# A minibinder against an archaeal pyridoxamine 5'-phosphate oxidase domain

The surface this binder covers runs from a patch of strands and neighbouring loops to a helical stretch that presents tryptophan, isoleucine and tyrosine, with serines and lysines around the rim. It belongs to an archaeal pyridoxamine 5'-phosphate oxidase N-terminal domain-containing protein. All structures and binding outcomes here are computed, and none comes from an experiment.

Target sequence: MDEKEVKREGIELMETSKAAYLTTIDAEGYPITRAMFNLRNKEQFPEFINFFLKEENEFAVYIGTNTSSSKYLHVKKNPKIAVYFCDPDEFKGIMFGGEVDIVENLELKRKIWLGWWTIYYSKGIEDPDYTLLRLAPKNARFYHRLQQINFELGKK

Starting minibinder, 74 residues: NDADDENAPVFTFSELKSAYKNMSILAKIEGIAARNDDDEIVSRRSIRRFLRRVKKYAKKNGLTAEEVLEELEQ

Predicted structure:
Amino acid sequence: MDEKEVKREGIELMETSKAAYLTTIDAEGYPITRAMFNLRNKEQFPEFINFFLKEENEFAVYIGTNTSSSKYLHVKKNPKIAVYFCDPDEFKGIMFGGEVDIVENLELKRKIWLGWWTIYYSKGIEDPDYTLLRLAPKNARFYHRLQQINFELGKK
Amino acid sequence: NDADDENAPVFTFSELKSAYKNMSILAKIEGIAARNDDDEIVSRRSIRRFLRRVKKYAKKNGLTAEEVLEELEQ
Repeated sequence: MDEKEVKREGIELMETSKAAYLTTIDAEGYPITRAMFNLRNKEQFPEFINFFLKEENEFAVYIGTNTSSSKYLHVKKNPKIAVYFCDPDEFKGIMFGGEVDIVENLELKRKIWLGWWTIYYSKGIEDPDYTLLRLAPKNARFYHRLQQINFELGKK
Repeated sequence: NDADDENAPVFTFSELKSAYKNMSILAKIEGIAARNDDDEIVSRRSIRRFLRRVKKYAKKNGLTAEEVLEELEQ
């Protein structure tokens, strides 16, 4: 597969993976992985389709989390993360690596918001426990069956 | 805060369905439904808050919470 085809497959994985698998580095230097909502999944979050169409970085990854969570503490100290998307039935996966940003822009946080999220963030969009993370990936690793393809990405 | 949650507006069925669907996917992947885990989105607290919204919807619509949950699973 060439790079253009791999990038197309990568976008499809980002749009269909059941979870976004986030890895952060803890205070002791160990990688910690957990499943997160895949906000780009078109079936699970149709409300965000237009947001991702307008996103300048086609590989940008967004993750909502609690400010009180260990994930926030980890990225505050060490912003290096990985996010993995997969289709295990097709033996496909893609990992994105880079340094995560904590989104401070309230207007952006309003665009990544659903009303029923008050079960996580009871004070709404301005809940101090609502943290939005954005990764502009530095690199990617695509896996399909017995093949691995690595490529560099433009940051922004 | 539980008090803020108790005063929140009643969810629509569509909101309940979206919450149920998305929480169920993560719970199946992590196997964490009904676990007390403060670090995860699908925590015991978020499940409790969701179930309160199910009960509020049920009361408003003359249904039991069980009837609402059965409808959400379809």

The binder's second helix lies across target Trp116, Phe37 and Ala35. A binder loop reaches target Lys71 and Tyr120, and the fourth helix sits against target Thr118, Ile119 and Tyr120. Each round mutates the running best and is compared with it.

## The third helix and the contacts around target Phe37 and Ile119

Round 1 makes I32P in the binder's third helix, where Ile32 has no lasting contact with the target. The variant comes out ahead in the prediction and becomes the running best. Pro32 also stays clear of the target, but binder Asn22 gains a hydrogen bond to the backbone of target Gln44, the binder's Ile41 backbone bonds to target Tyr120, and binder Phe50 meets target Ile119. Proline may act indirectly, by restricting the local backbone.

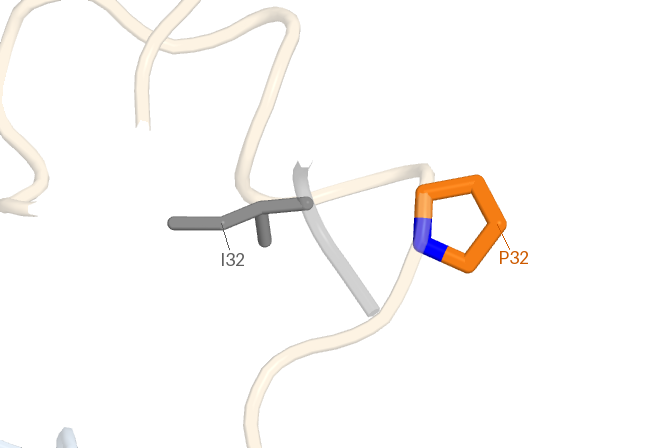
Close-up of I32P, with the old side chain gray and the new one orange; target residues, blue in these views, are too distant to be drawn. Each close-up shows one of several predicted models, with close polar atoms joined by dashes; the text goes by what most predictions agree on, which may be fewer bonds.

Round 2 combines E30K and R49M. Binder Glu30 only grazes target Ala35, while binder Arg49 lies against target Ile119 and hydrogen-bonds to its backbone. The pair is predicted to weaken binding greatly and is dropped. Lys30 still grazes Ala35, and Met49 keeps the packing without the bond. Hydrogen bonds to target Gln44, Thr118 and Tyr120 also disappear. Losing arginine's donor group is a plausible cause, though the charge reversal may contribute.

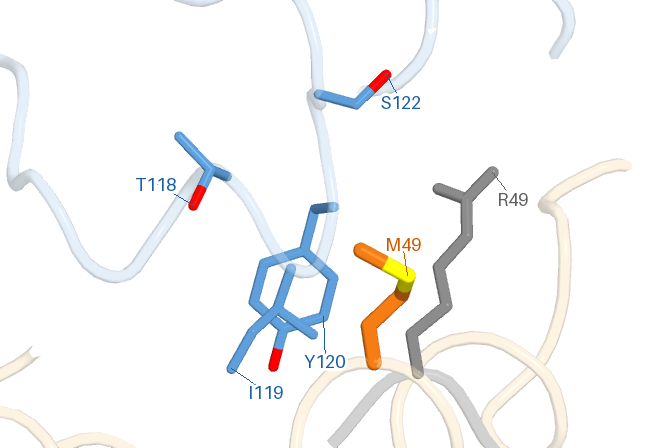
R49M beside target Thr118, Ile119, Tyr120 and Ser122.

In round 3, L26V changes a leucine resting on target Met36 and Phe37, and S46I changes a serine against target Tyr120. This design comes out far behind in the prediction. Val26 reaches only Phe37, Ile46 adds target Ile119, and binder Asp39 loses its backbone bond to target Lys71. Valine may leave a gap, or isoleucine may crowd the fourth helix; the two effects cannot be separated.

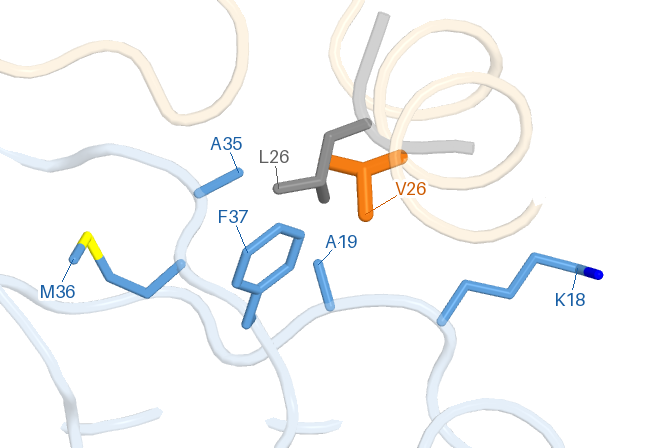
L26V with target Lys18, Ala19, Ala35, Met36 and Phe37.

## Around target Trp116

Round 4 introduces F11L in the loop before the second helix, where Phe11 touches target Trp116 and Ile119. The mutation is predicted to improve binding and is carried forward with I32P. Leu11 keeps only Trp116, but binder Asp5 gains a hydrogen bond to target Ser122, and binder Glu15 and Glu30 reach target Gly115 and Arg34, respectively. A smaller hydrophobic side chain may let the surrounding chain settle closer.

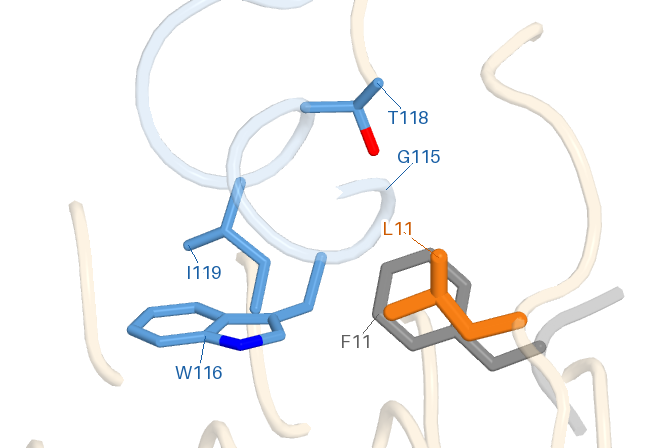
F11L near target Gly115, Trp116, Thr118 and Ile119.

Binder Ala19, in the second helix, also faces target Trp116, and round 5 changes it with A19D. The change is predicted to be severely damaging and is not kept. The model cannot place this binder reliably, so no new contacts can be read. A likely explanation is the cost of stripping water from a carboxylate pressed against an aromatic surface.

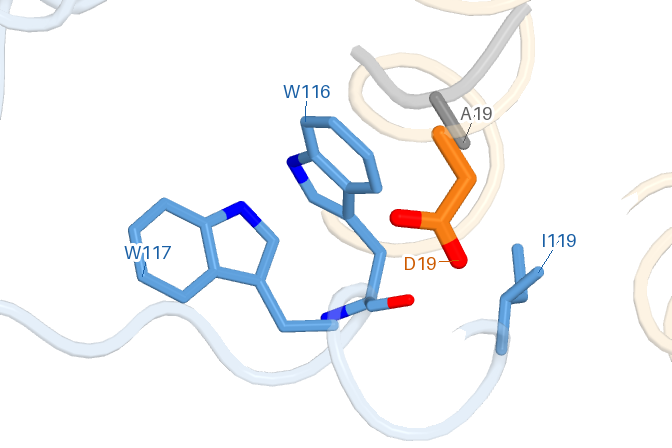
A19D, laid onto the earlier design's pose, with target Trp116, Trp117 and Ile119.

## The binder's central loop and the site by target Gln44

Round 6 pairs D5E with D39V. Binder Asp5 hydrogen-bonds to target Ser122. Binder Asp39, in the loop before the fourth helix, forms salt bridges with target Arg34 and Lys71 and hydrogen bonds with Ser70 and Lys71. Together the mutations are predicted to impair binding sharply, and both are discarded. Glu5 only brushes Ser122, and Val39 makes no stable contact. Loss of the aspartate's polar network is the likelier cause, although neither mutation is tested alone.

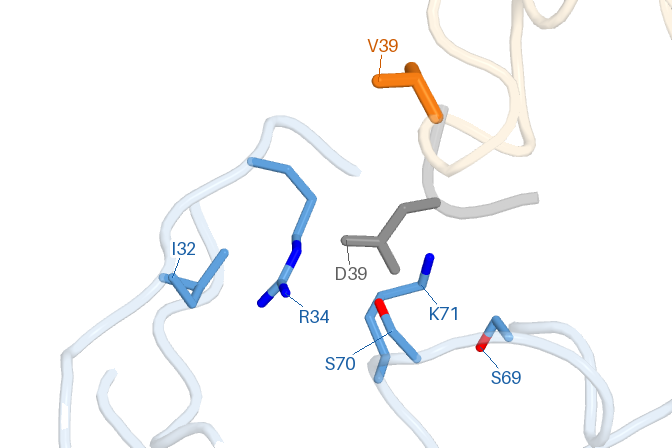
D39V with target Ile32, Arg34, Ser69, Ser70 and Lys71.

Round 7 makes I41K in the same loop. Ile41 nestles among target Met36, Phe37 and Tyr120, with its backbone bonded to the tyrosine. In the prediction, the variant falls far behind the running best. Lys41 holds none of these contacts, and hydrogen bonds to target Ser122 and Ala35 are lost too. This hydrophobic patch probably offers nothing to compensate a buried charge.

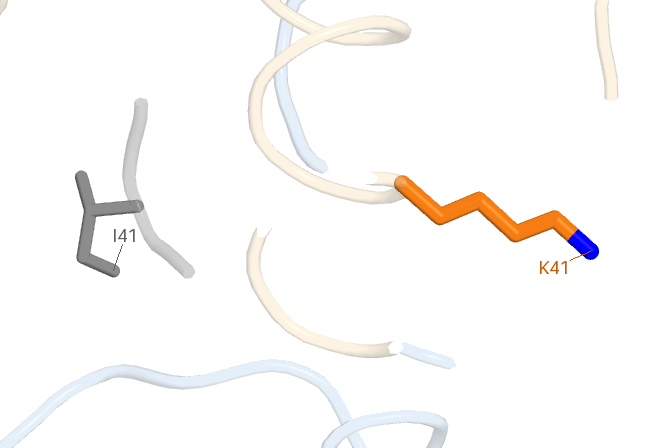
I41K, with the old binder laid onto the new pose and no target residue near enough to draw.

Round 8 tries N22Y in the second helix. Asn22 sits among target Phe37, Phe45 and Trp116 and hydrogen-bonds to both the backbone and side chain of target Gln44. Tyrosine is predicted to weaken binding, so asparagine stays. Tyr22 touches Phe37 and Gln44 and retains the backbone bond, but gives up Phe45, Trp116 and the side-chain bond. The ring may be too bulky for the space between the target's aromatics.

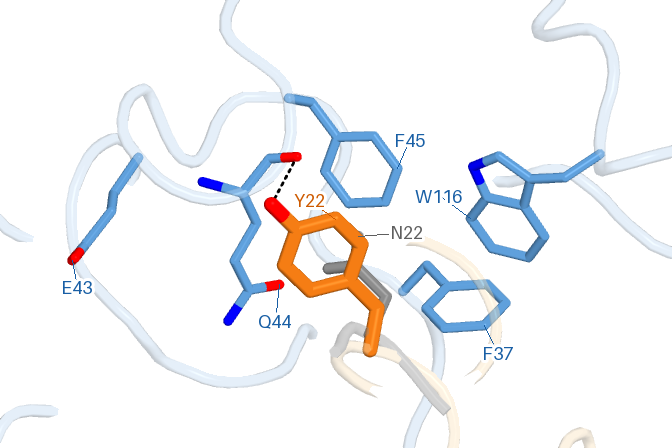
N22Y among target Phe37, Glu43, Gln44, Phe45 and Trp116.

Round 9 brings E40S in the central loop and K59E in the fourth helix, at positions with no persistent target contact. The pair is predicted to be advantageous, and both join the running best. Neither new residue engages the target. Neighbouring binder Asp39 gains contact with target Ser69 and a bond to the Ser70 backbone, while losing its Arg34 salt bridge and its bond to the Lys71 backbone. This exchange does not clearly explain the gain, and neither mutation can be credited alone.

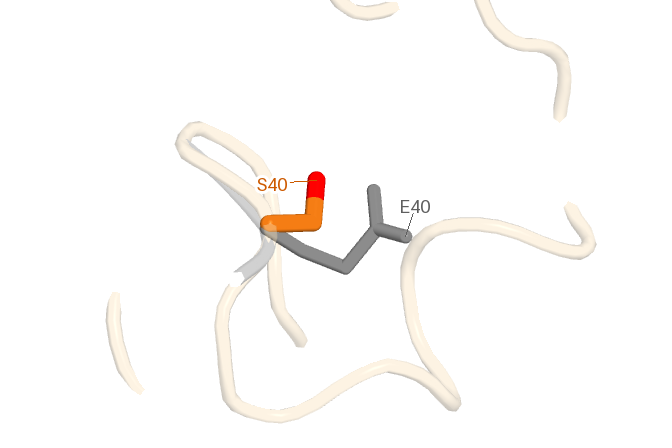
E40S, with no target residue close enough to be shown.

## Along the second helix

Round 10 applies N22L to the asparagine that bonds to target Gln44 amid the aromatic side chains. It is predicted to be tolerated, with no clear gain, and the running best stands. Leu22 forms no hydrogen bonds but touches target Phe37, Gln44, Phe45 and Trp116. Set beside the tyrosine result, this suggests that size and fit matter more here than polarity.

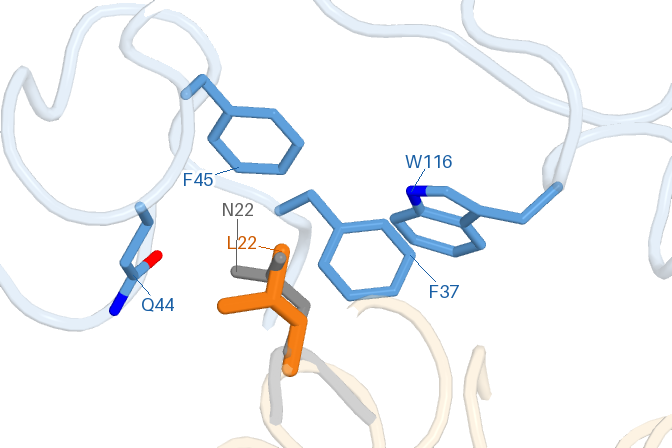
N22L among target Phe37, Gln44, Phe45 and Trp116.

In round 11, L26M replaces the leucine lying over target Met36 and Phe37. Predicted binding is essentially unchanged, so leucine remains. Met26 keeps both partners and extends to target Ala19 and Ala35, while binder Glu30 loses its bond to the Ala35 backbone. A flexible hydrophobic side chain of similar volume seems to do the same job.

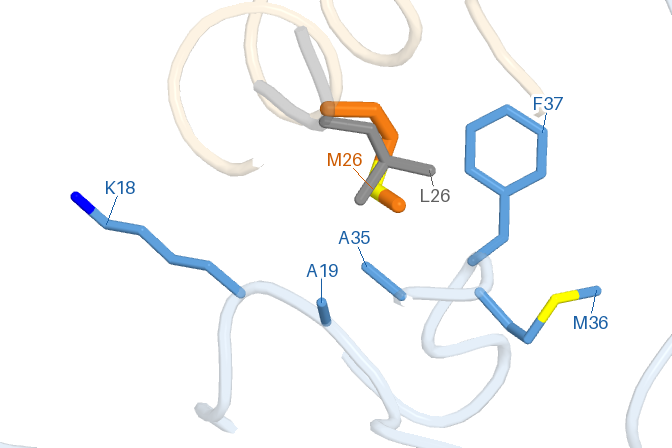
L26M beside target Lys18, Ala19, Ala35, Met36 and Phe37.

Round 12 combines S18V and L26W, changing a serine against target Trp116 and the same leucine on Met36 and Phe37. The combination is predicted to be highly damaging and is set aside. Val18 still meets Trp116, and Trp26 adds target Ala19, Ala35 and a hydrogen bond to Gln44. Binder Asn22, however, loses Phe37, Phe45 and its own bond to the Gln44 side chain. The large indole may displace its neighbour, though valine, which suits helices poorly, could share the blame.

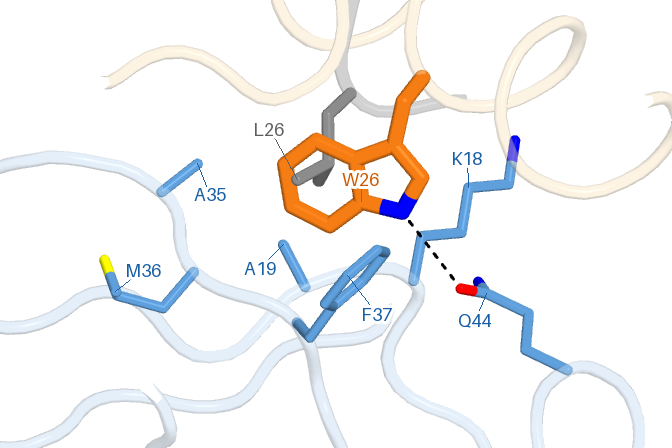
L26W with target Lys18, Ala19, Ala35, Met36, Phe37 and Gln44.

Round 13 makes S18R alone, again at the serine next to target Trp116. The variant comes out level in the prediction and is not adopted. Arg18 keeps Trp116, bonds to the backbone of target Gln44 and forms a salt bridge with target Glu47. Meanwhile binder Asn22 loses Phe45 and its bond to the Gln44 side chain, so the gains and losses may cancel.

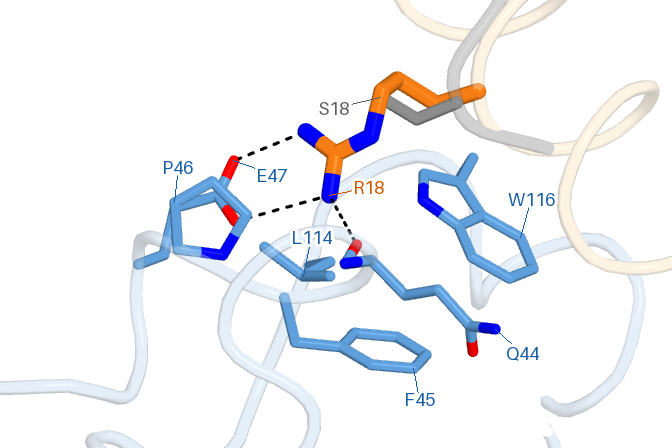
S18R with nearby target residues, including Gln44, Phe45, Glu47 and Trp116.

Round 14 joins N1D to E30Q. Binder Asn1 has only a glancing contact with target Ser122, and binder Glu30 rests on target Ala35 and bonds to its backbone. The pair is predicted to leave binding about the same, and neither is retained. Asp1 has no regular partner, while Gln30 reproduces the glutamate's contacts. The negative charge at position 30 therefore appears dispensable.

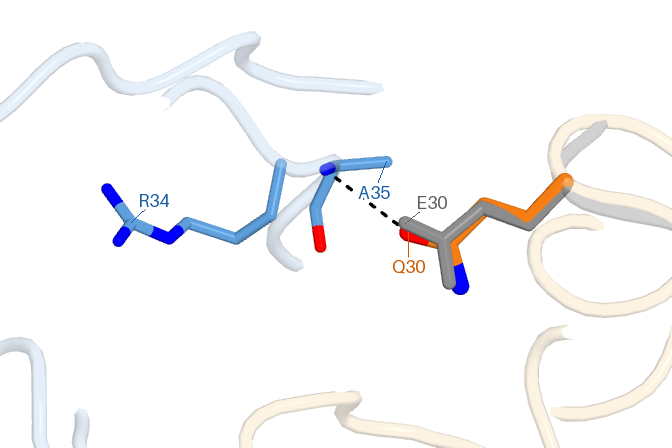
E30Q next to target Arg34 and Ala35.

## The hydrophobic centre and its rim

Round 15 tests I41V at the loop isoleucine that contacts target Met36, Phe37 and Tyr120. The shorter side chain is predicted to be tolerated, though it does not displace the running best. Val41 preserves the same packing and the backbone bond to Tyr120. Given the lysine result, hydrophobic character seems more important here than exact length.

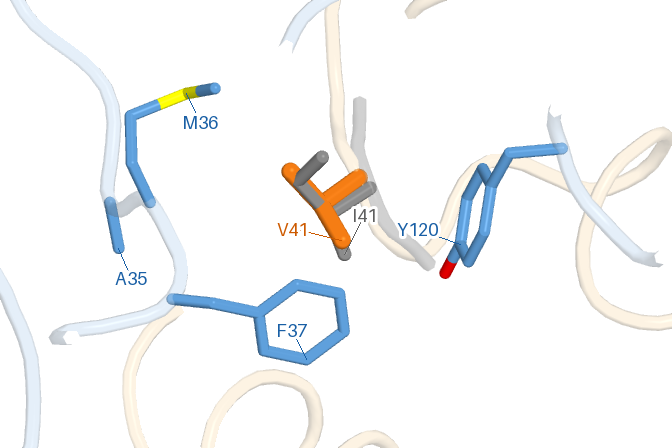
I41V with target Ala35, Met36, Phe37 and Tyr120.

Round 16 couples A8N with N22L. Binder Ala8, in a loop, skims target Thr118 and Ser122, and binder Asn22 holds its aromatic contacts and bonds to target Gln44. The prediction puts this design neither ahead nor behind, and it is not carried forward. Asn8 leans on Thr118 and bonds to the Ser122 backbone, binder Asp4 takes over from Asp5 in bonding to Ser122, and Leu22 sits as in round 10. The polar contacts at this edge look interchangeable.

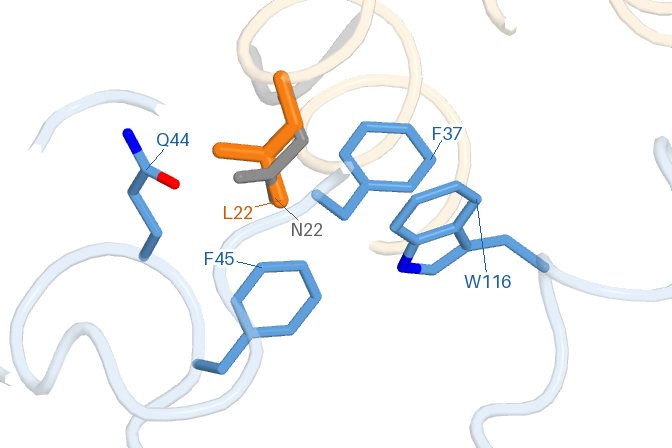
N22L in the paired variant, with target Phe37, Gln44, Phe45 and Trp116.

Round 17 introduces M23K in the second helix, where Met23 lightly touches target Phe37, Ile119 and Tyr120. Lysine is predicted to impair binding severely and is rejected. No dependable bound arrangement emerges. Despite its faint contacts, methionine may fill a hydrophobic space between binder and target where a charge is costly.

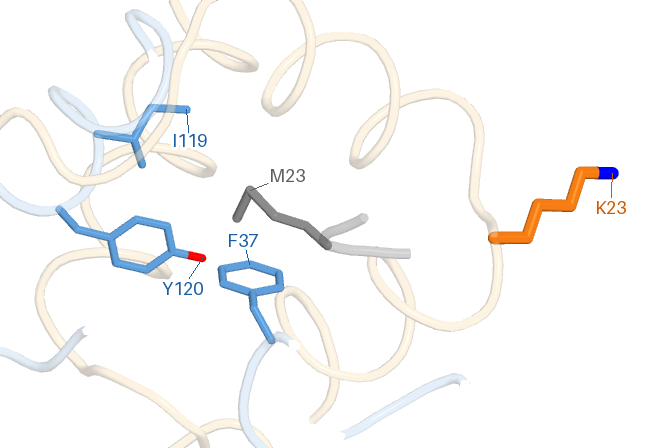
M23K, laid onto the earlier design's pose, with target Phe37, Ile119 and Tyr120.

In round 18, A19W replaces the binder alanine facing target Trp116. The variant comes out behind in the prediction, and alanine stays. Trp19 keeps that contact, reaches target Ile119 and Tyr120, and hydrogen-bonds to the tyrosine, so the contacts alone do not explain the decline. Fitting so large a ring may strain the interface; together with the aspartate result, this points to a small nonpolar residue.

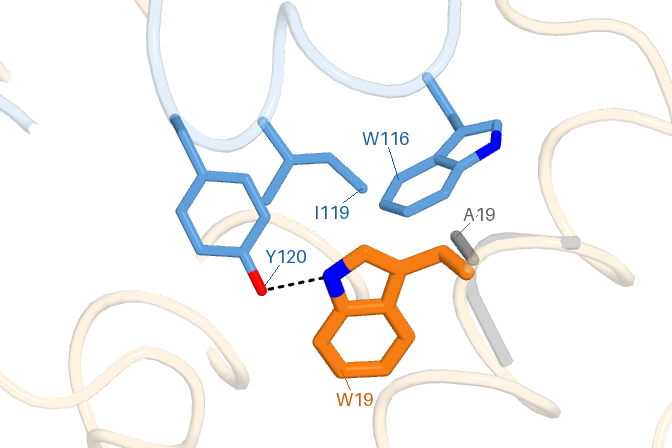
A19W against target Trp116, Ile119 and Tyr120.

Round 19 makes E30V at the glutamate that touches target Ala35 and bonds to its backbone. The change is predicted to be roughly neutral, leaving the running best in place. Val30 loses the bond and scarcely reaches Ala35, while binder Asp39 trades contacts with target Ser69 and Ser70 for salt bridges with Arg34 and Lys71. The Ala35 bond seems to be minor or readily offset.

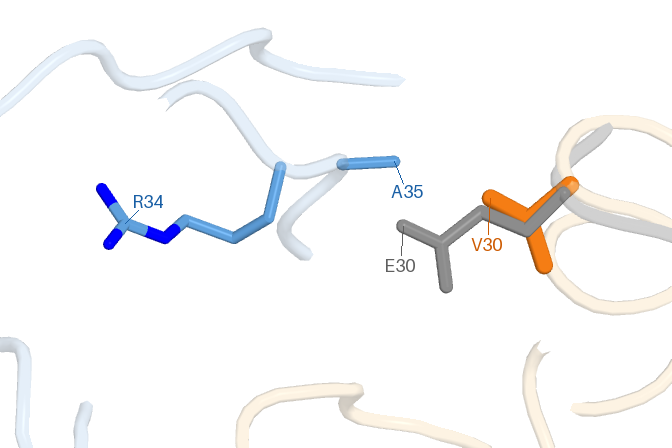
E30V next to target Arg34 and Ala35.

## The interface as a whole

The overall best is the round 9 design, which carries F11L, I32P, E40S and K59E and comes out far ahead of the start in the prediction. Of these positions, only 11 is in steady contact with the target.

Final sequence: NDADDENAPVLTFSELKSAYKNMSILAKIEGPAARNDDDSIVSRRSIRRFLRRVKKYAEKNGLTAEEVLEELEQ

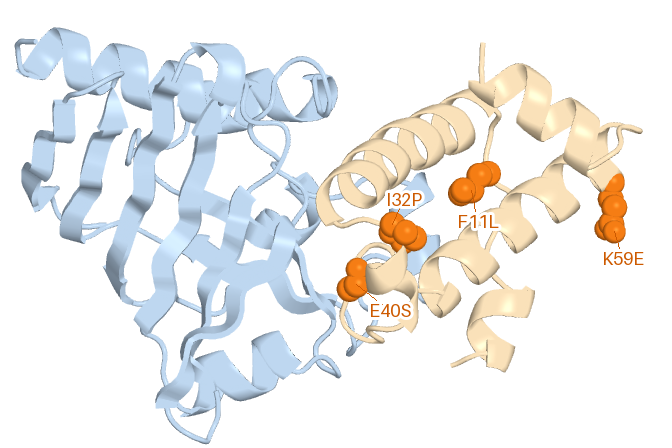
The whole final complex, with the target pale blue, the binder pale orange and side chains that differ from the start as orange spheres.

The predictions favor a binder that covers target Met36, Phe37, Trp116, Ile119 and Tyr120 with nonpolar side chains of modest size. On the binder, that means leucine over phenylalanine at 11, alanine at 19, methionine at 23, leucine or methionine at 26, and isoleucine or valine at 41. Position 22 accepts either asparagine or the similarly sized leucine.

Around this centre, they favor keeping binder Asp39 by target Ser70 and Lys71, and binder Arg49 on the backbone of target Ile119, although the evidence for both comes from paired mutations. Binder Pro32 and the Ser40 and Glu59 pair appear to help indirectly. There is room for arginine at 18 and for glutamine or valine at 30, without predicted gain.

The clearest thing to avoid is charge in the hydrophobic centre, as with aspartate at binder position 19 or lysine at 23 or 41. Large aromatics are also disfavored at 19 and 22, and possibly at 26, even where they add contacts.